# Shaping a nanobody against an ATP synthase subunit domain

A lone glutamate stands out on a patch of β-strands otherwise made largely of isoleucine, valine, leucine and serine. This is the binding site on our target, a Bacteroidota protein containing the N-terminal domain of the ATP synthase F1 delta/epsilon subunit. The binder is a nanobody. All structures and outcomes here are computed, and none is measured.

Target: MKVNIISPEKLVYEGEVTLLQLPGIDGLFQILNNHAAIISVLAKGKIRLVTKDEELFIPINSGVIECSNNIIQILIQ

Starting nanobody: QVQLVESGGGSVQAGGSLRLSCAASGYTESILAYAWFRQAPGKGDERVAVILTSVGFTNYADSVKGRFTISQDNAKNTVYLQMNSLKPEDTALYYCASASPEGSGPGGINWGQGTQVTVSS

Modelled complex:
């Protein structure tokens, strides 16, 4: 999965991940190799990114995710 | 109570243009994103376009790139879809979505009822 994470000020992350875990307003959820189109609001918490060799955590206060065609765009604040 | 109301649908010949509007009301906090979806007969829902309101980032379905433009007027809490070079395959019910912490639907998403677009050859 290709992931772009942006804030109003800068690009925060760009890369390939095998798992993406997100703090949704309805609870924690994961995206593995999903091609379905989704849009969802994110709550305060940490975005967990698992790549080929590492695990990264990005703290956020809020955000929105848009996913289609194995490309993921995330706005964080 | 938050609401989304679409307008601007109708019938047009292939090659024509239409502009859809979606007015958002009842929101007390910022709307984080708007999207347009469409549902054609016998097909599942397709995300047509999205805009991330604070940064103006847009993204489009491959099927509409270069023909459709999403835009916003944040002062009016309104999102638009300019549809040019319309094809019969664009015939669908078009409906907007908003992403907000105030949203009552799953994932903070509210949906409009939709406006019909019909493109004849």
């Amino acid at each position: 999965m290709k992931v772009n994470i942006i804030s109003p000020e800068k690009l925060v992350y760009e890369g390939e991940v095998t798992l993406l875990q997100l703090p949704g307003i309805d609870g924690l959820f994961q995206i593995l190799n999903n091609h379905a189109a989704i849009i969802s609001v994110l709550a305060k918490g940490k975005i967990r990114l698992v790549t080929k060799d590492e695990e990264l955590f990005i703290p956020i206060n809020s955000g929105v995710i848009e996913c289609s065609n194995n490309i993921i765009q995330i706005l964080i604040q | 109570q938050v609401q989304l109301v679409e307008s601007g649908g109708g019938s047009v010949q292939a090659g024509g243009s239409l502009r859809l509007s979606c007015a958002a009301s009842g929101y007390t906090e910022s709307i984080l994103a708007y999207a347009w979806f469409r549902q054609a007969p016998g097909k599942g829902d397709e995300r047509v376009a999205v805009i991330l309101t604070s940064v103006g980032f847009t993204n489009y379905a491959d099927s509409v790139k270069g023909r459709f433009t999403i835009s916003q007027d944040n002062a009016k809490n309104t999102v638009y879809l300019q549809m040019n070079s319309l094809k019969p395959e664009d015939t669908a019910l078009y409906y907007c979505a908003s992403a907000s912490p105030e949203g009552s639907g799953p994932g903070g998403i509210n949906w409009g009822q939709g406006t019909q677009v019909t493109v004849s050859s």

Numbering is sequential along each chain, with no antibody scheme. Initially, the binder's framework Arg47 forms a salt bridge with that glutamate, target Glu66. CDR1 rests on target Val64, CDR2 reaches Pro8, Gln73 and Leu75, and CDR3 lies along Ile39 and Val41. Each step swaps binder residues in the parent sequence, the best design so far, and is judged against it.

## 1. L32A and P106G

This pair is predicted to be harmful. In the parent sequence, CDR1's Leu32 packs against target Val64, while CDR3's Pro106 only grazes target Asp26. The variant has no reliable placement on the target. Lost packing or a floppier loop could be responsible, and neither swap is kept.

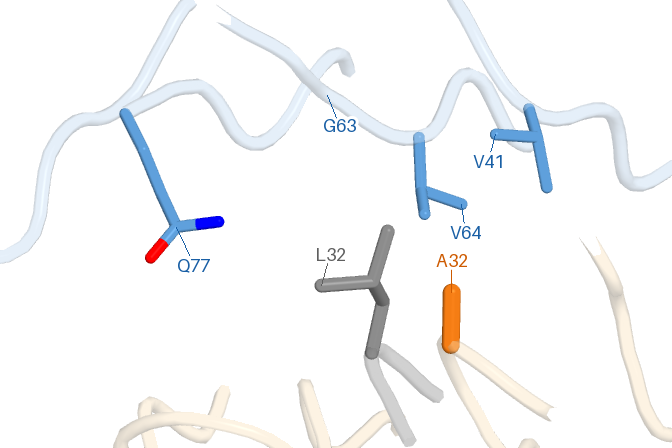
L32A near target Val41, Gly63, Val64 and Gln77, with the old side chain gray, the new one orange and target residues blue. These views use one predicted model apiece and draw its polar contacts as dashes; the description keeps to bonds found in a majority of the models.

## 2. F57Y and G107R

Together, these swaps are predicted to be helpful. In CDR2, Tyr57 packs against target Gln73 as phenylalanine did. In CDR3, Arg107 keeps glycine's backbone pairing with target Val41 and loses its hydrogen bond to Asp26. It also packs on target Ser40 and hydrogen-bonds to the Ile39 backbone. Extra surface beside an intact pairing may explain the gain, though either swap could deserve the credit. Both enter the parent sequence.

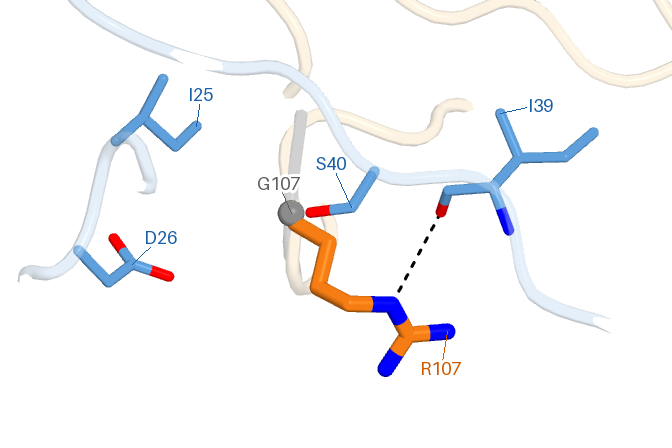
G107R with target Ile25, Asp26, Ile39 and Ser40.

## 3. G108V

The prediction for G108V is that it is very harmful. Gly108 only brushes target Ile25 and Val41, and with valine no convincing complex emerges. Next to the backbone pairing, the loop may need glycine's small size or its unusual backbone angles. Glycine stays.

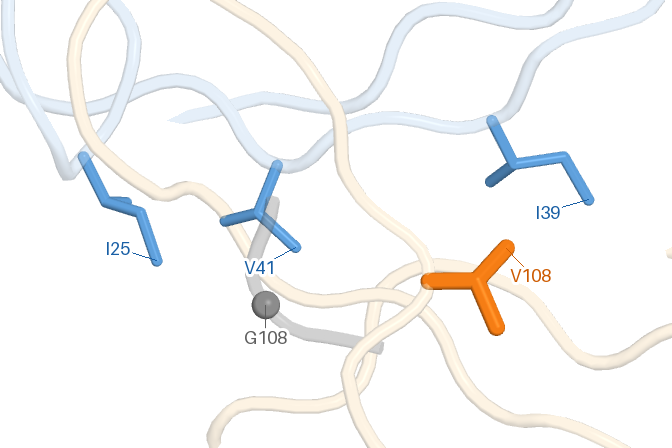
G108V laid onto the earlier design's pose, with target Ile25, Ile39 and Val41.

## 4. A99S and G108L

This combination is predicted to be severely harmful and is dropped. CDR3's Ala99 lightly touches target Ile39, Val41 and Val64, oily surroundings for a serine hydroxyl. With no dependable pose to inspect, step 3 makes the loss of Gly108 the likelier cause.

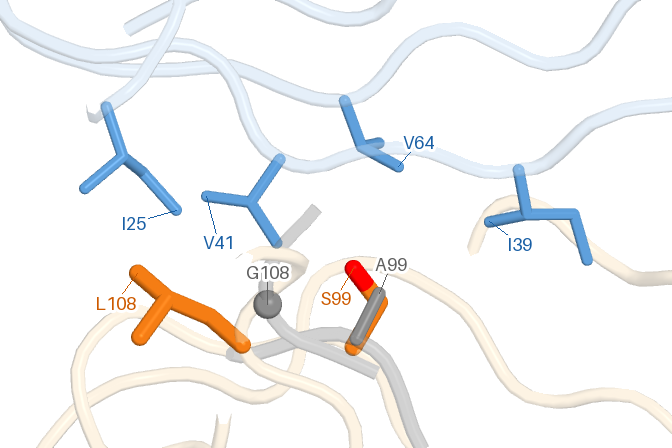
A99S and G108L with target Ile25, Ile39, Val41 and Val64.

## 5. V50E

On its own, V50E is predicted to be highly harmful. CDR2's Val50 packs against target Glu66, whereas the variant cannot be placed with confidence. A second carboxylate here would probably repel Glu66 and compete for binder Arg47. Valine remains.

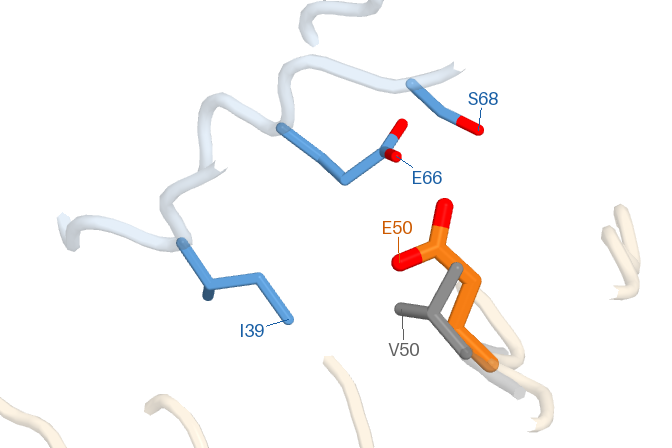
V50E with target Ile39, Glu66 and Ser68.

## 6. I109L

I109L is predicted to be helpful and joins the parent sequence. Both isomers pack against target Ile39, but leucine branches farther from the backbone, which may let CDR3 settle differently. Binder Phe37, Leu32 and Ser54 gain packing on target Ile39, Gln77 and Pro8, respectively. In exchange, binder Val55 leaves target Pro8 and Leu75, and Arg107 loses its hydrogen bond to target Ile39.

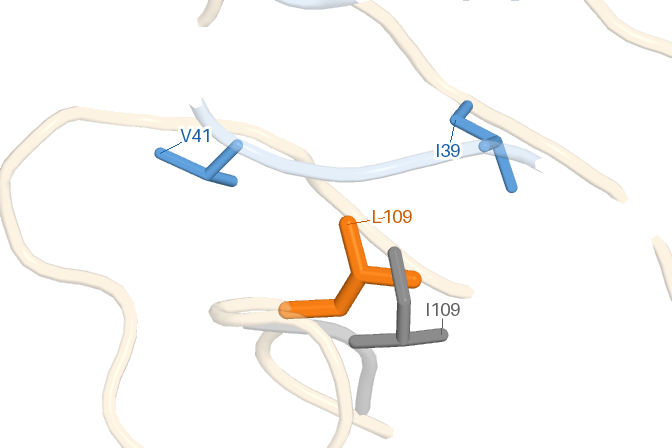
I109L with target Ile39 and Val41.

## 7. L32A and R107M

These swaps are predicted to be very harmful, so both are discarded. Leu32 spans target Gly63, Val64 and Gln77, while alanine reaches only Val64. Met107 preserves arginine's contacts with target Ser40 and Val41. The visible loss is thus at position 32, although removing arginine's charge may matter too.

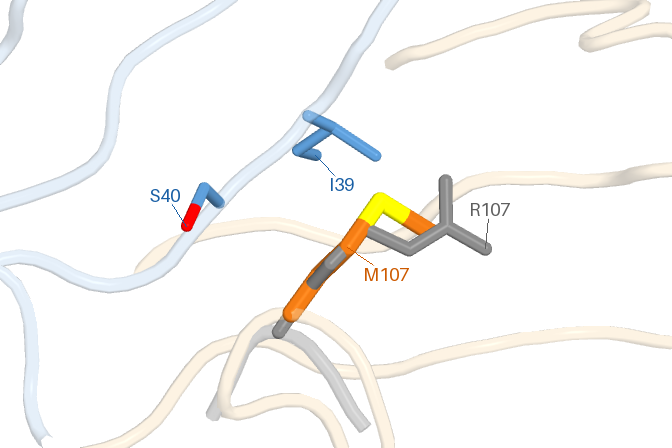
R107M with target Ile39 and Ser40.

## 8. L32F and V50Y

Here the predicted effect is strongly harmful. Aromatic rings replace the leucine on target Gly63, Val64 and Gln77 and the valine on target Glu66, and no trustworthy pose results. Crowding at either spot is plausible. The parent sequence stands.

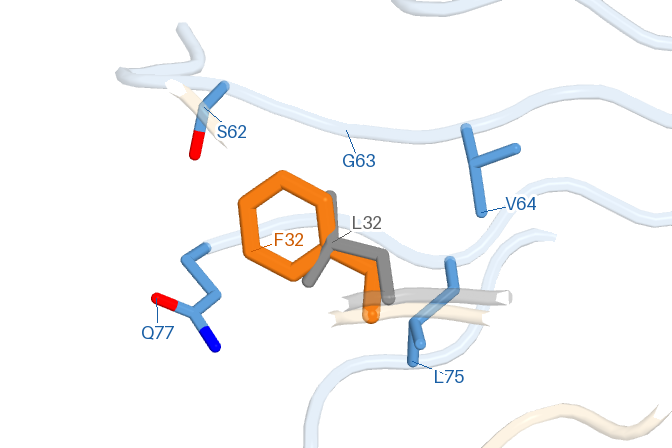
L32F with target Ser62, Gly63, Val64, Leu75 and Gln77.

## 9. A35S and S54T

The pair is predicted to be harmless, with no real gain. Ser35 packs against target Ile39, which alanine hardly reaches, and Thr54 rests on target Pro8 as serine does. These small additions seem to fit without contributing much, and neither is carried forward.

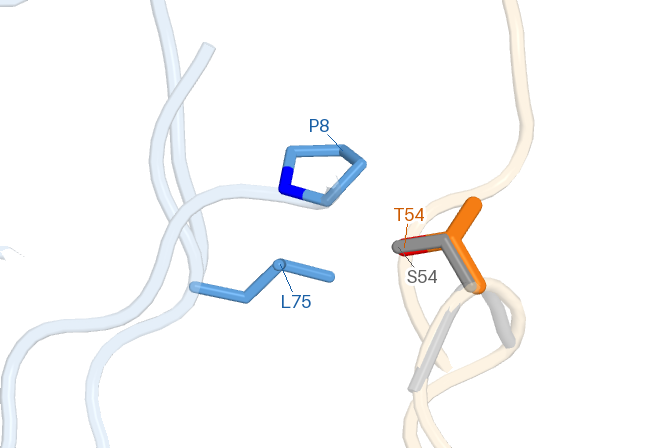
S54T with target Pro8 and Leu75.

## 10. V55W

V55W is predicted to be harmless but no better. Valine packs against target Ile6 alone. Tryptophan also covers target Pro8, Lys10 and Leu11 and hydrogen-bonds to the backbone of Ser7 and Pro8. There is evidently room for a ring, but the contacts do not explain why it earns nothing. Val55 is retained.

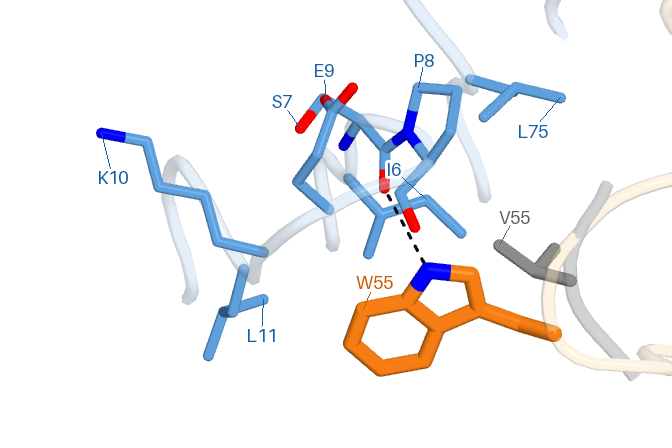
V55W with target Ile6, Ser7, Pro8, Glu9, Lys10, Leu11 and Leu75.

## 11. S30E and L52W

Taken together, these are predicted to be harmful. Ser30 has no lasting contact, while Glu30 hydrogen-bonds to target Gln77. Trp52 extends leucine's packing on target Leu75 to Ile6, Val64, Gln73 and Ile74. However, binder Arg47 and Tyr57 both lose packing against target Glu66. The bulky ring may gain its contacts at their expense, and both swaps are set aside.

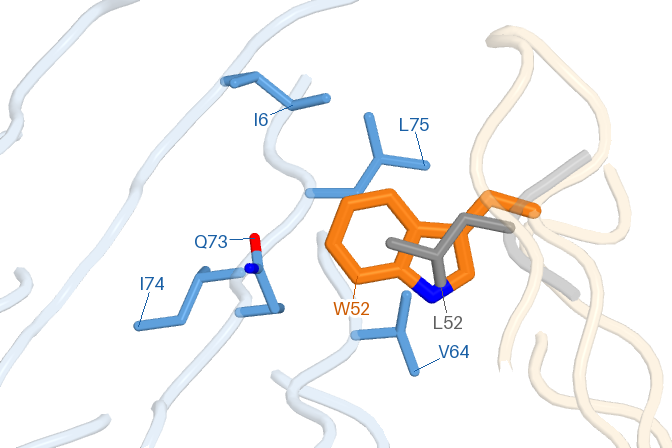
L52W with target Ile6, Val64, Gln73, Ile74 and Leu75.

## 12. S54T and L109G

A very harmful result is predicted for this pair, which is not kept. The nanobody adopts a different pose, with Thr54 off target Pro8 and Gly109 pairing with the backbone of target Ile39 where leucine packed against that residue. Since S54T is tolerated in step 9, losing the leucine side chain is the likelier problem.

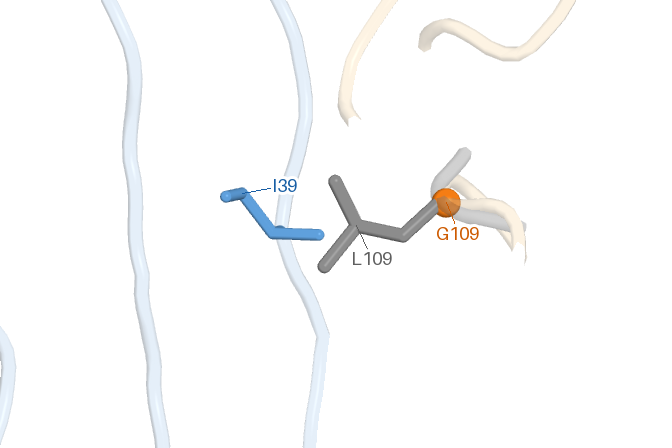
L109G beside target Ile39, with the old binder laid onto the new pose.

## 13. S54K and G56S

These CDR2 swaps are predicted to be helpful, and the parent sequence takes both. Lys54 packs on target Pro8 as serine did, and position 56 makes no persistent contact before or after. Binder Arg107 even loses a backbone hydrogen bond to target Ser40. The contacts leave the gain unexplained, though a stiffer loop or the added charge could contribute.

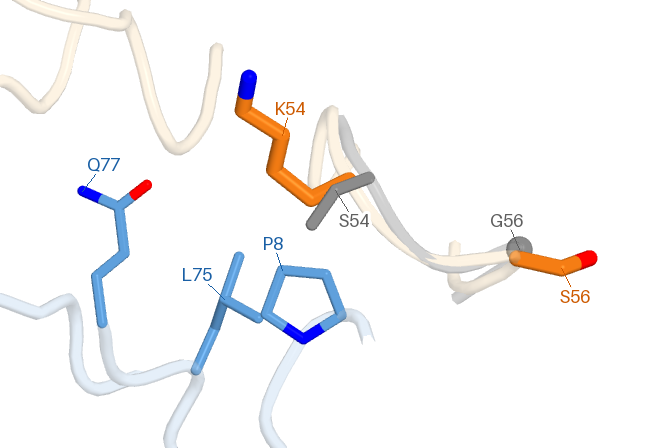
S54K and G56S with target Pro8, Leu75 and Gln77.

## 14. L32P and G108S

The two are predicted to be severely harmful and are dropped. Leu32 now covers target Gly63, Val64, Leu75 and Gln77, and Gly108 still skims Ile25 and Val41. The variant finds no credible pose. Proline shortens the side chain and constrains CDR1, while even serine may be too much at 108.

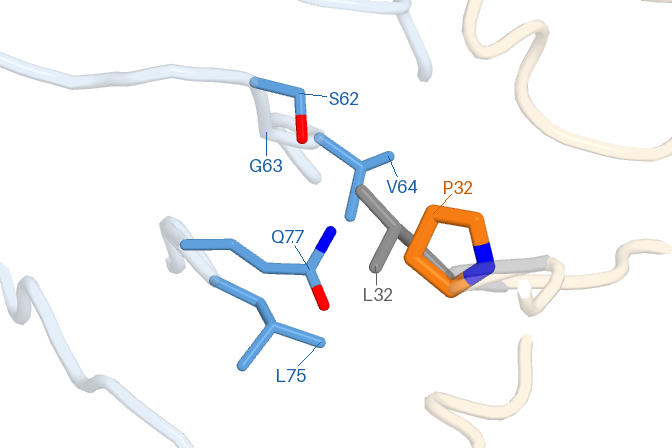
L32P laid onto the earlier design's pose, with target Ser62, Gly63, Val64, Leu75 and Gln77.

## 15. G108D and L109F

This step is predicted to be very harmful. Asp108 packs on target Ile25, which glycine just brushes, but brings its negative charge close to target Asp26. Phe109 spreads beyond leucine's contact with target Ile39 to Ser40 and Val41. Meanwhile, binder Phe37 leaves Ile39, and Arg107 loses both its Ser40 packing and its backbone pairing with Val41. Repulsion and bulk may both displace CDR3, and neither swap is kept.

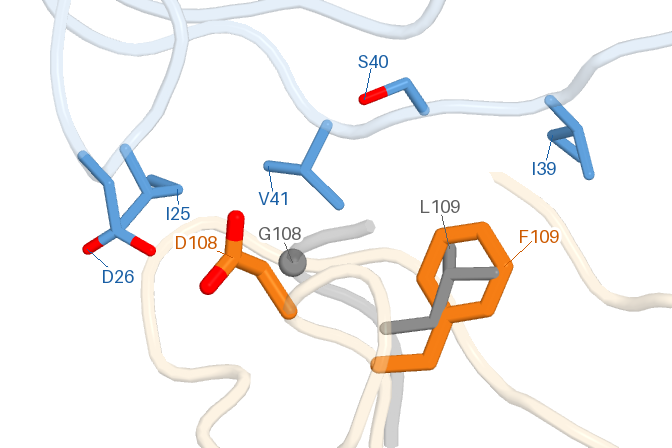
G108D and L109F with target Ile25, Asp26, Ile39, Ser40 and Val41.

## 16. S30K and L109I

Prediction marks this pair as harmful. Neither serine nor lysine at 30 holds a target contact, and Ile109 packs on target Ile39 as leucine does. The contacts show no cause, but undoing step 6 is the natural suspect. The parent sequence is unchanged.

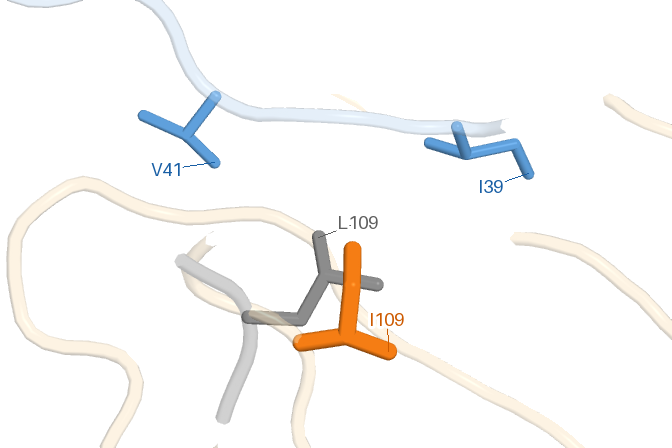
L109I with target Ile39 and Val41.

## The resulting design

The best design comes from step 13 and carries S54K, G56S, F57Y, G107R and I109L. It is predicted to be far better than the start, with moderate confidence in the modelled interface.

Final nanobody: QVQLVESGGGSVQAGGSLRLSCAASGYTESILAYAWFRQAPGKGDERVAVILTKVSYTNYADSVKGRFTISQDNAKNTVYLQMNSLKPEDTALYYCASASPEGSGPRGLNWGQGTQVTVSS

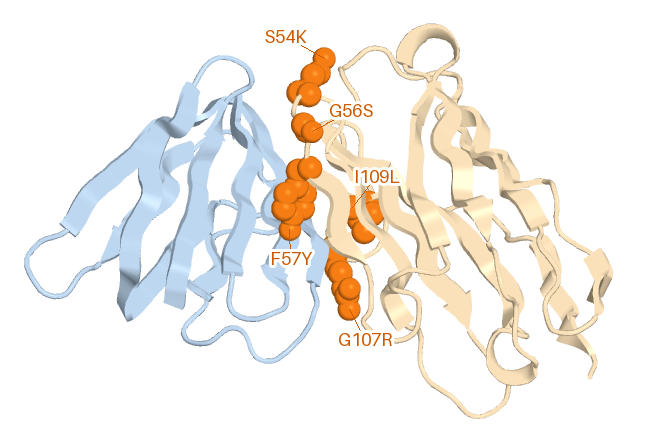
The final complex, with the target pale blue, the binder pale orange and side chains that differ from the start as orange spheres.

## What this target wants

The predictions favor medium-sized aliphatic side chains on the target's hydrophobic strands: Leu32 over Val64, Leu52 on Leu75, and Leu109, alongside Phe37, on Ile39. Around target Glu66, they favor a small neutral Val50, a salt bridge from Arg47, and hydrogen bonds from Tyr57 and Asn59. In CDR3, they favor Arg107 pairing its backbone with target Val41, followed by Gly108. The CDR2 tip is more permissive, accepting several side chains at 54 and a large ring at 55.

The modelled outcomes argue against replacing Gly108 or placing acids near target Glu66 or Asp26. Shrinking Leu32 or Leu109, or putting aromatic rings at 32, 50, 52 or 109, also looks unfavorable, though those swaps are seen only in pairs. Extra contacts alone bring no reliable predicted gain, so the predictions favor keeping the packing around target Glu66 and the pairing with Val41 intact.